# Fitting a helical minibinder to HolC

How can a small helical protein cover exposed aromatic rings on a surface that is also dotted with acidic side chains? The rings favor nonpolar neighbors, while carboxylates and exposed loop backbone need polar partners once water is displaced. This is the problem posed by a site on HolC, the chi subunit of DNA polymerase III, from Alteromonadales. All structures and outcomes here come from a structure prediction model, and none has been tested experimentally.

Target sequence: MSQVVFYVFTTEEKSSSVAISAHFAYACRIAAFFYAQNKKVFIYTDSKEDAFAVDEYLWQFDGDSFVPHNLLGEGPKFGTPVEISWQVPLHPRPILINLSQKTPDFAINFQKIIDFVPFPEPQKIAARIRYSTYRKMGLTLSTQTVESNSTVESTNKTED

Starting binder, 64 residues: NIFSEEERKERFKYRVRKINKAAARFRKKIAETKGKDKKLYAKYIKELEKVLKNPKERIDWYNQ

Predicted structure:
């Protein structure tokens, strides 16, 4: 059964990079976590520009590590552990990281969906709509509050 | 399909530049590091090579 985890930002966080938002930067840490567990990841964005920003950030966010990644359509023949796109995925993967403001119809094809409740109010409203939509799709939902020095973990709370 | 042929060429050049920069960073870290982290950085260099697709088909391009 597919599980959705929402990471909740309860305080305004300042990104150390002017090129990417705080929850985008956190999503890259989550991608690195699943890569370390040998789980393939698809990162979904609203736009080409957002996908390019995530791609660029993954090259630089930790100089002591490397997360193999590519934009969908430009990776090796059998793919890389982390693929990024604003379009529908071409291959099955266990992990979806949703950085878009919409609920992807293909979310049900993933074993685990990572979503976010960003701090700004308009984005919180959009996140509440996604939460409700995932629930109507029959997915199991849980939440985890983001803390400044926490490791990436999932709290498997079912809400409903 | 959603990249034009021109975009694919520019994205490929960009990716090669990023891969070469990252590999150089990890080679420098290997030279500066005693012990345990050398194996980790060597692993990352191998992973970077995989990102470039089949190296045999693209080796001449990367040596430009």

The binder has a short N-terminal loop and two helices. The loop rests on target F52, W86 and Q87. Helix 1 crosses target W59 and forms salt bridges with target D55, E56, D64 and E74, while helix 2 gathers around target F66. Each variant makes one swap in the best design so far. Residues labeled "target" belong to HolC, and all others belong to the binder.

## Variant 1: R15F

Predicted binding is weaker with R15F, in helix 1. The arginine lies against target E74, pairing with its charge and hydrogen bonding to its backbone. Phenylalanine trades all this for packing on target W59, while L48 loses that tryptophan and R11 loses target L71. Here the new nonpolar contact apparently fails to repay the losses, and the starting design stays.

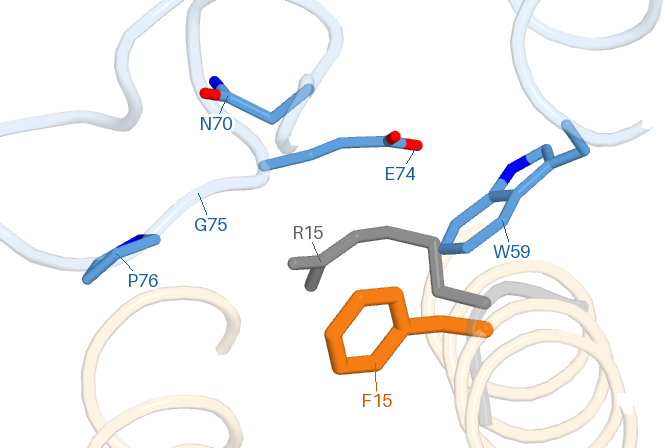
R15F, with the old side chain in gray, the new one in orange, and target W59, N70, E74, G75 and P76 in blue. Here and below, any dashes link polar atoms that lie close in one sampled model; a bond that most other predictions lack is treated as absent in the text.

## Variant 2: N54A

N54A, in helix 2, leaves predicted binding about the same. The asparagine has no lasting contact with HolC, and alanine only grazes target P76, so little is lost or gained at the interface. The swap is not kept.

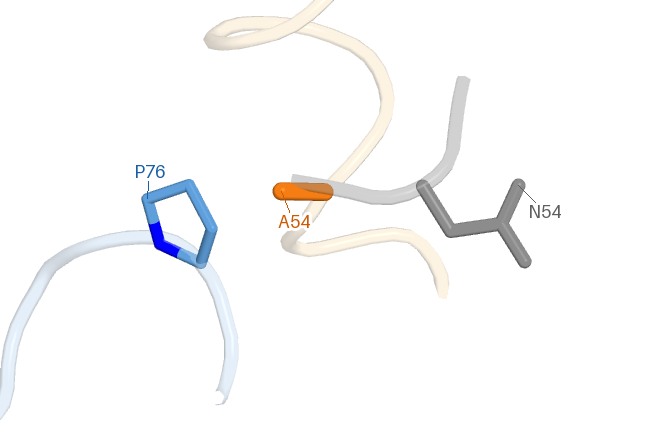
N54A beside target P76.

## Variant 3: P55K

The predicted effect of P55K is positive. Neither residue holds a steady contact with the target, although elsewhere Y41 comes to rest on target D64 and Y14 stops packing on target W59. A plausible cause lies within helix 2: proline lacks the amide hydrogen needed for a helical hydrogen bond, whereas lysine fits a helix well. This becomes the best design so far.

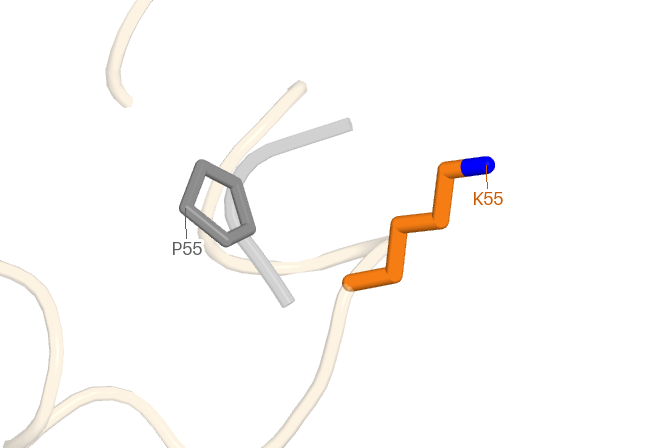
P55K, with the old binder laid onto the new pose and no target residue close enough to draw.

## Variant 4: N54A

With K55 in place, N54A makes predicted binding much weaker. The asparagine again has no stable target partner, and alanine now packs on target P76. R15 gains target N70 and F26 gains target D64, but R15 loses its hydrogen bond to the backbone of target E74, and packing lapses between R25 and target G63 and between V51 and target P68.

These scattered changes do not clearly explain so large a drop. They do show that a swap tolerated in one sequence can be costly in a close relative. N54 stays.

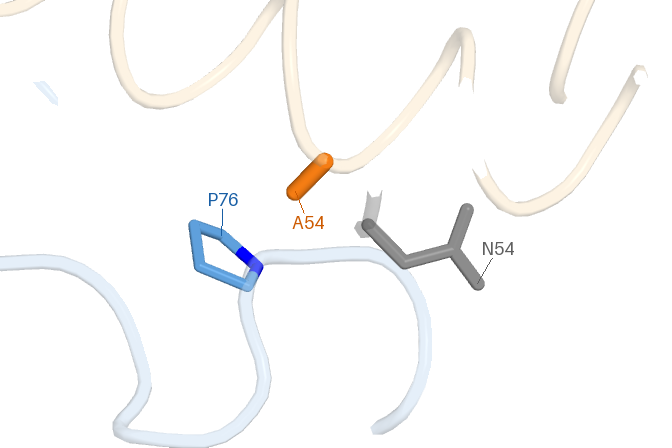
N54A in the K55 design, with target P76.

## Variant 5: Y41H

Y41H, in helix 2, gives stronger predicted binding. Tyrosine leans on target D64, whereas the smaller histidine makes no persistent target contact, and the binder's pose shifts. I2 reaches target L72. R15 exchanges its packing and backbone hydrogen bond at target E74 for a salt bridge with target D55 and packing on target W59. The benefit probably comes from this repositioning, and H41 is carried forward with K55.

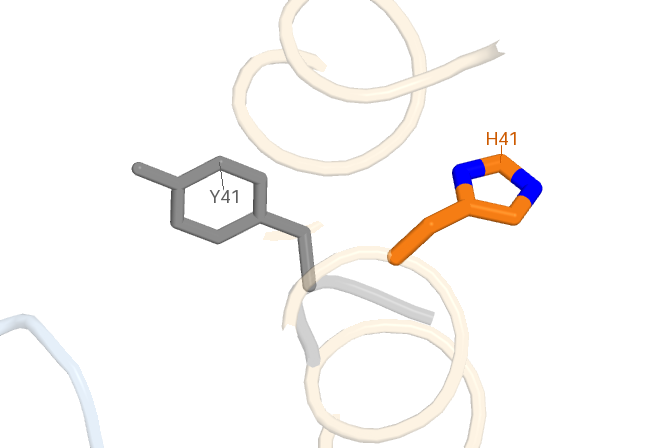
Y41H, with the old binder superimposed on the new pose and no target residue within drawing range.

## Variant 6: Y14K

In helix 1, Y14K has a negative predicted effect. The tyrosine's hydrogen bond to target E56 becomes a salt bridge, which looks sensible on an acidic surface. However, the N-terminal loop loosens: I2 loses target L72 and Q87, and F3 loses target W86. The charge pair seems not to compensate, so Y14 remains.

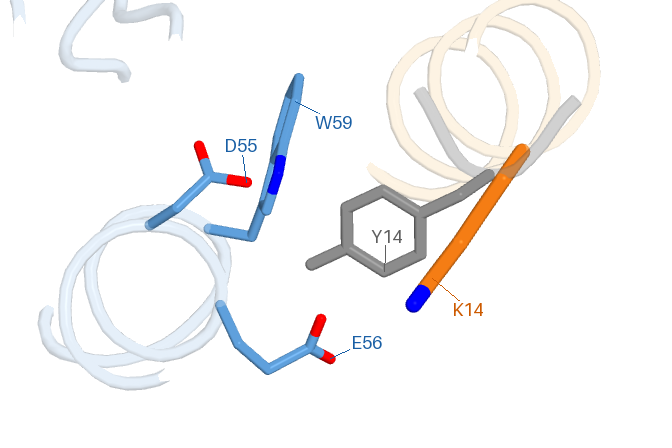
Y14K near target D55, E56 and W59.

## Variant 7: Y14A

Predicted binding is also weaker with Y14A. Alanine gives up the hydrogen bond to target E56, and the same loop contacts disappear. Since two very different replacements share this loss, tyrosine may help hold helix 1 in a position that seats the loop. It is retained.

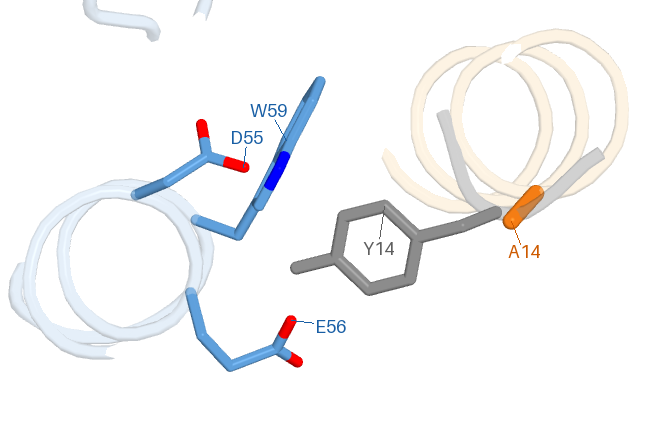
Y14A with target D55, E56 and W59.

## Variant 8: R15L

The predicted effect of R15L is roughly neutral. In the current pose, arginine forms salt bridges with target D55 and E74, lies on target W59 and hydrogen bonds to the backbone of target H69. Leucine only packs against target E74. Meanwhile, R58 forms its own salt bridge with target E74 and E57 meets target P76, so helix 2 may be making up the difference. The swap is not adopted.

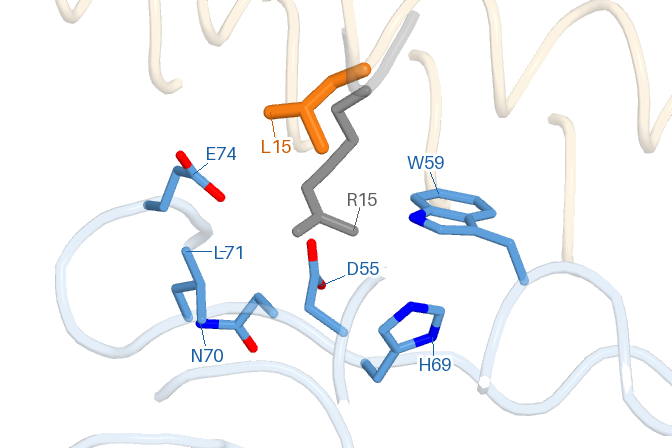
R15L among target D55, W59, H69, N70, L71 and E74.

## Variant 9: A22Y

A22Y, in helix 1, weakens predicted binding. Alanine just brushes target W59, while tyrosine packs on target W59 and F66 and hydrogen bonds to the tryptophan's backbone. In exchange, R25 loses its hydrogen bond to the backbone of target G63, and K50 leaves target F66. The large ring may displace its neighbors, a reminder to look beyond the swapped residue's own contacts. A22 stays.

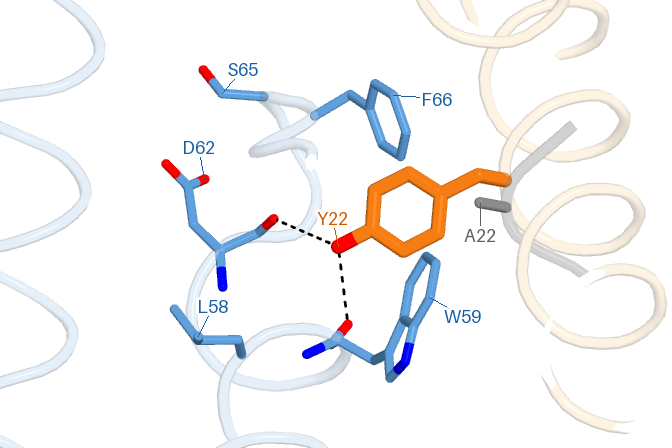
A22Y with target L58, W59, D62, S65 and F66.

## Variant 10: R15K

With R15K, predicted binding is essentially unchanged. Lysine preserves the packing on target W59 and the salt bridge with target E74, but lacks arginine's links to target D55 and H69. Y14 gains packing and a hydrogen bond at target W59, which may offset those losses. The best design so far keeps R15.

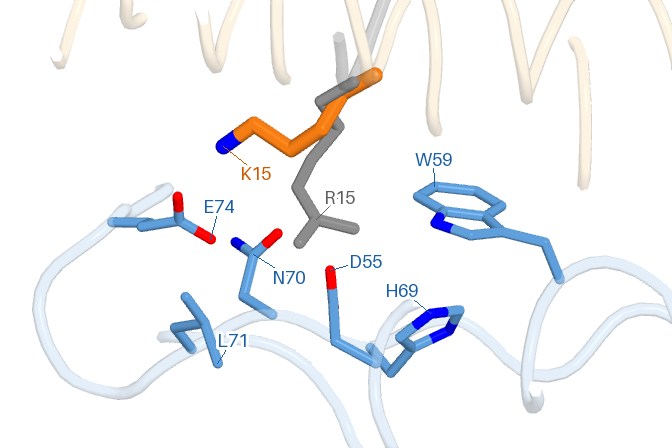
R15K surrounded by target D55, W59, H69, N70, L71 and E74.

## Variant 11: R15F

In the design carrying H41 and K55, R15F has a positive predicted effect. Phenylalanine drops arginine's polar links to target D55, E74 and H69 and keeps the packing on target W59. Y14 joins it there, I19 reaches target F66, and R58 forms a salt bridge with target E74, although K50 loses target Y35 and F66.

Why does this differ from variant 1? One reading is that an aromatic ring on target W59 pays off once R58 can take over arginine's pairing with target E74. Variant 1 gains no such bridge, leucine gains it but misses the tryptophan, and lysine reaches the tryptophan without a ring. F15 joins the best design so far.

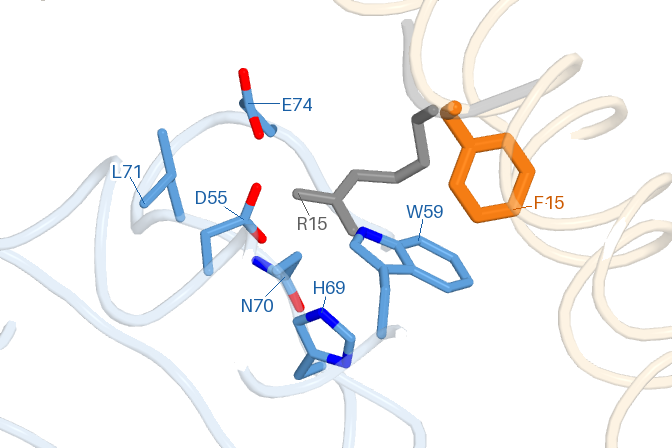
R15F in the H41 and K55 design, with target D55, W59, H69, N70, L71 and E74.

## Variant 12: I19A

I19A, in helix 1, makes little difference to predicted binding. Isoleucine sits against target W59 and F66, while alanine scarcely reaches the tryptophan. Such a loss of nonpolar surface might be expected to hurt, but K50 regains target Y35 and F66 and E57 meets target P76, perhaps in compensation. I19 is kept.

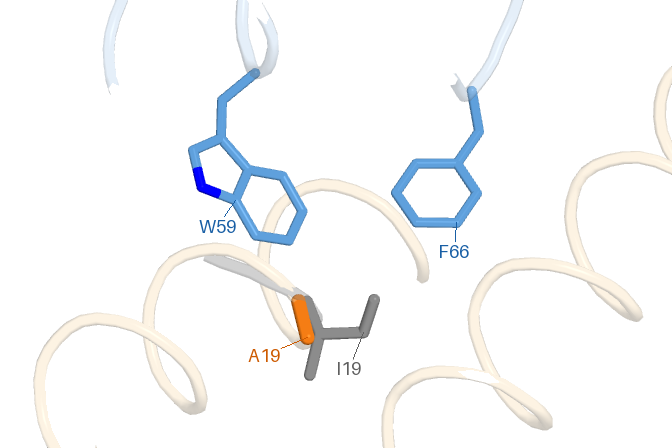
I19A next to target W59 and F66.

## Variant 13: W61K

The predicted effect of W61K, near the end of helix 2, is strongly negative. Tryptophan spreads over target E74, G75 and P76 and hydrogen bonds to the glycine's backbone. Lysine holds no contact there, despite the acidic residue in that loop. Glycine leaves backbone exposed and proline offers a nonpolar ring, a surface that probably suits a broad, flat indole far better than a flexible charged chain. W61 stays.

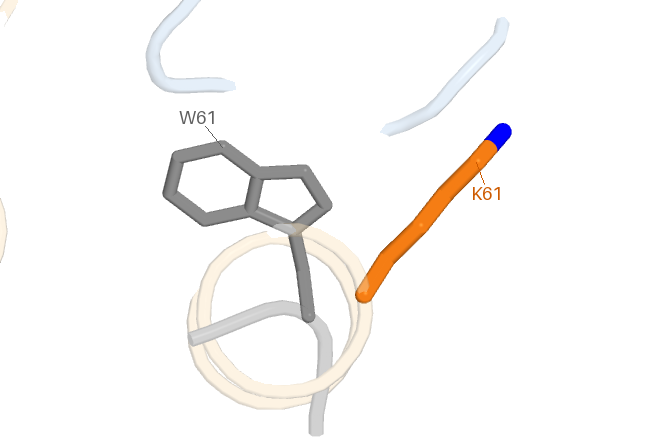
W61K, with the old binder overlaid on the new pose and no target residue near enough to show.

## Variant 14: R25K

Predicted binding holds about level with R25K, in helix 1. Arginine rests on target G63 and hydrogen bonds to its backbone, whereas lysine only skims target D62 and G63. W61 also picks up target G73. The hydrogen bond appears dispensable here, so its loss alone may not explain variant 9. The swap is left out.

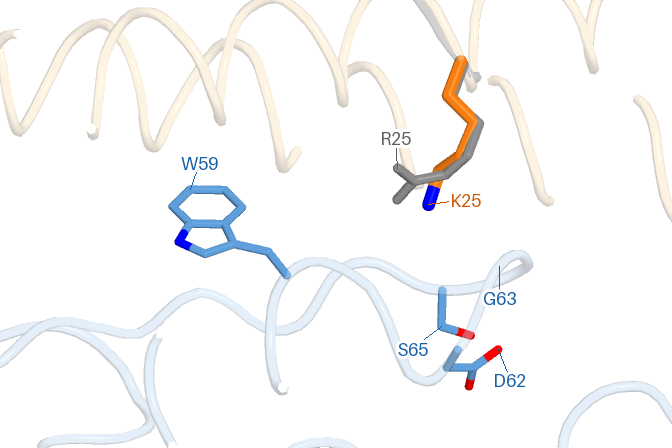
R25K near target W59, D62, G63 and S65.

## Variant 15: I2D

I2D, in the N-terminal loop, has a near-neutral predicted effect. Isoleucine's packing on target L72, W86 and Q87 gives way to a hydrogen bond with target Q87. N1 gains a hydrogen bond to the backbone of target L72, while E7 loses its salt bridge with target K48. This edge of the site seems to accept either polar or nonpolar contacts. I2 remains.

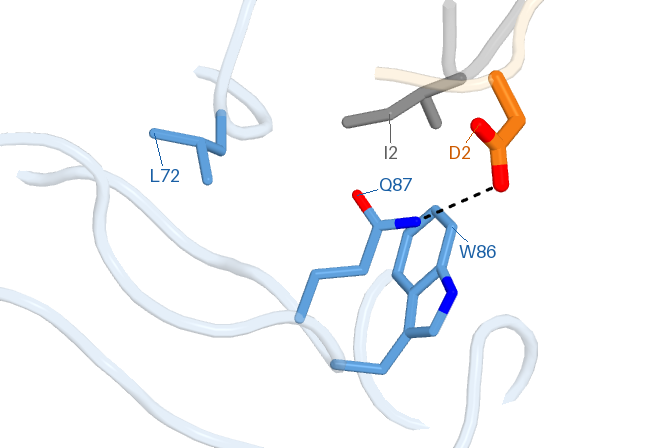
I2D beside target L72, W86 and Q87.

## Variant 16: R8Q

R8Q, in helix 1, leaves predicted binding much as it is. Neither side chain engages HolC steadily, which suggests that this unpaired positive charge adds little even near an acidic site. The swap is not carried forward.

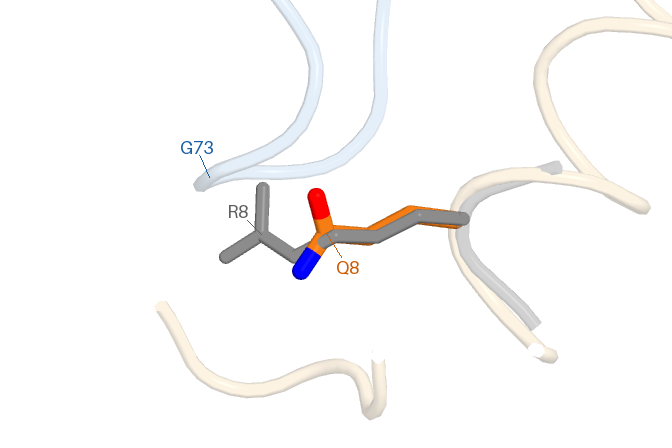
R8Q with target G73.

## Variant 17: N54S

No appreciable change in predicted binding follows N54S. By now the asparagine packs on target F66, and serine does the same, while K50 recovers target Y35 and F66. A smaller polar residue seems adequate in this setting, though the different surrounding sequence prevents a direct comparison with alanine. N54 is retained.

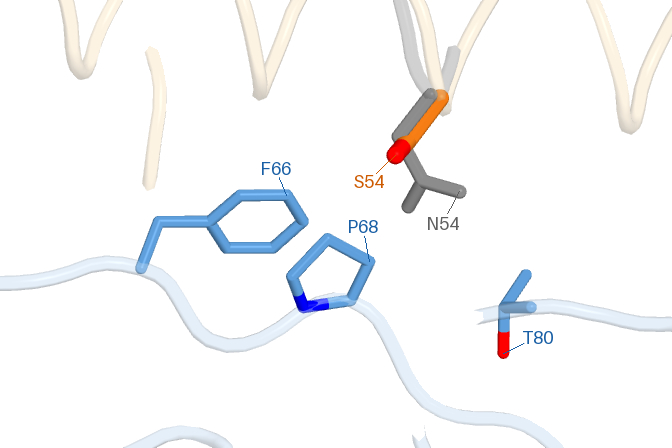
N54S with target F66, P68 and T80.

## The final design

The best design overall is variant 11, which combines P55K, Y41H and R15F. Its predicted binding is much stronger than that of the start, and its interface is modelled with confidence.

Final sequence: NIFSEEERKERFKYFVRKINKAAARFRKKIAETKGKDKKLHAKYIKELEKVLKNKKERIDWYNQ

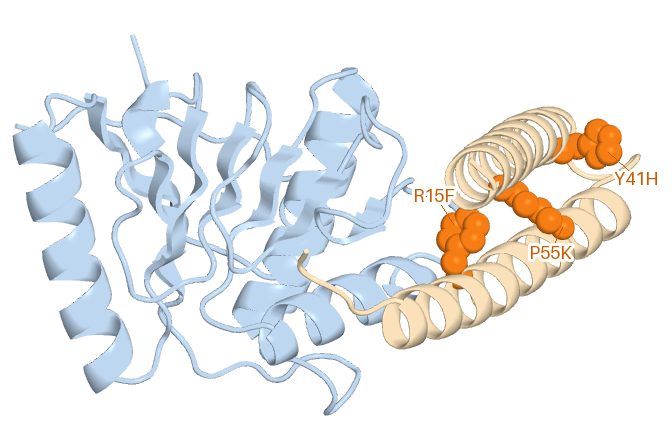
The whole final complex, with HolC in pale blue, the binder in pale orange, and the side chains from R15F, Y41H and P55K as orange spheres.

## What HolC wants from a binder

The predictions favor aromatic side chains at two places. One is the loop at target E74, G75 and P76, covered by W61, where lysine is very costly. The other is target W59, met by Y14 and F15, with the tyrosine also hydrogen bonding to target E56. F15 is favored only in the design that already has H41 and K55, which seem to help through pose and helix shape without steady target contacts.

Around these rings, the modelled interface pairs basic residues with HolC's acids: R11 with target D55 and E74, K18 with target E56, K29 with target D64, and R58 with target E74. Nonpolar F26 and V51 cover target F66, and F3 covers target F52 and W86. No swap tests these positions individually.

Positions 2, 8, 19 and 25 tolerate the swaps tried, and position 54 accepts serine, though alanine there can be very costly. The predictions argue against proline at 55, a bulky tyrosine at 22, and giving up the ring at 14 or 61, even for a charge that appears to match the surface.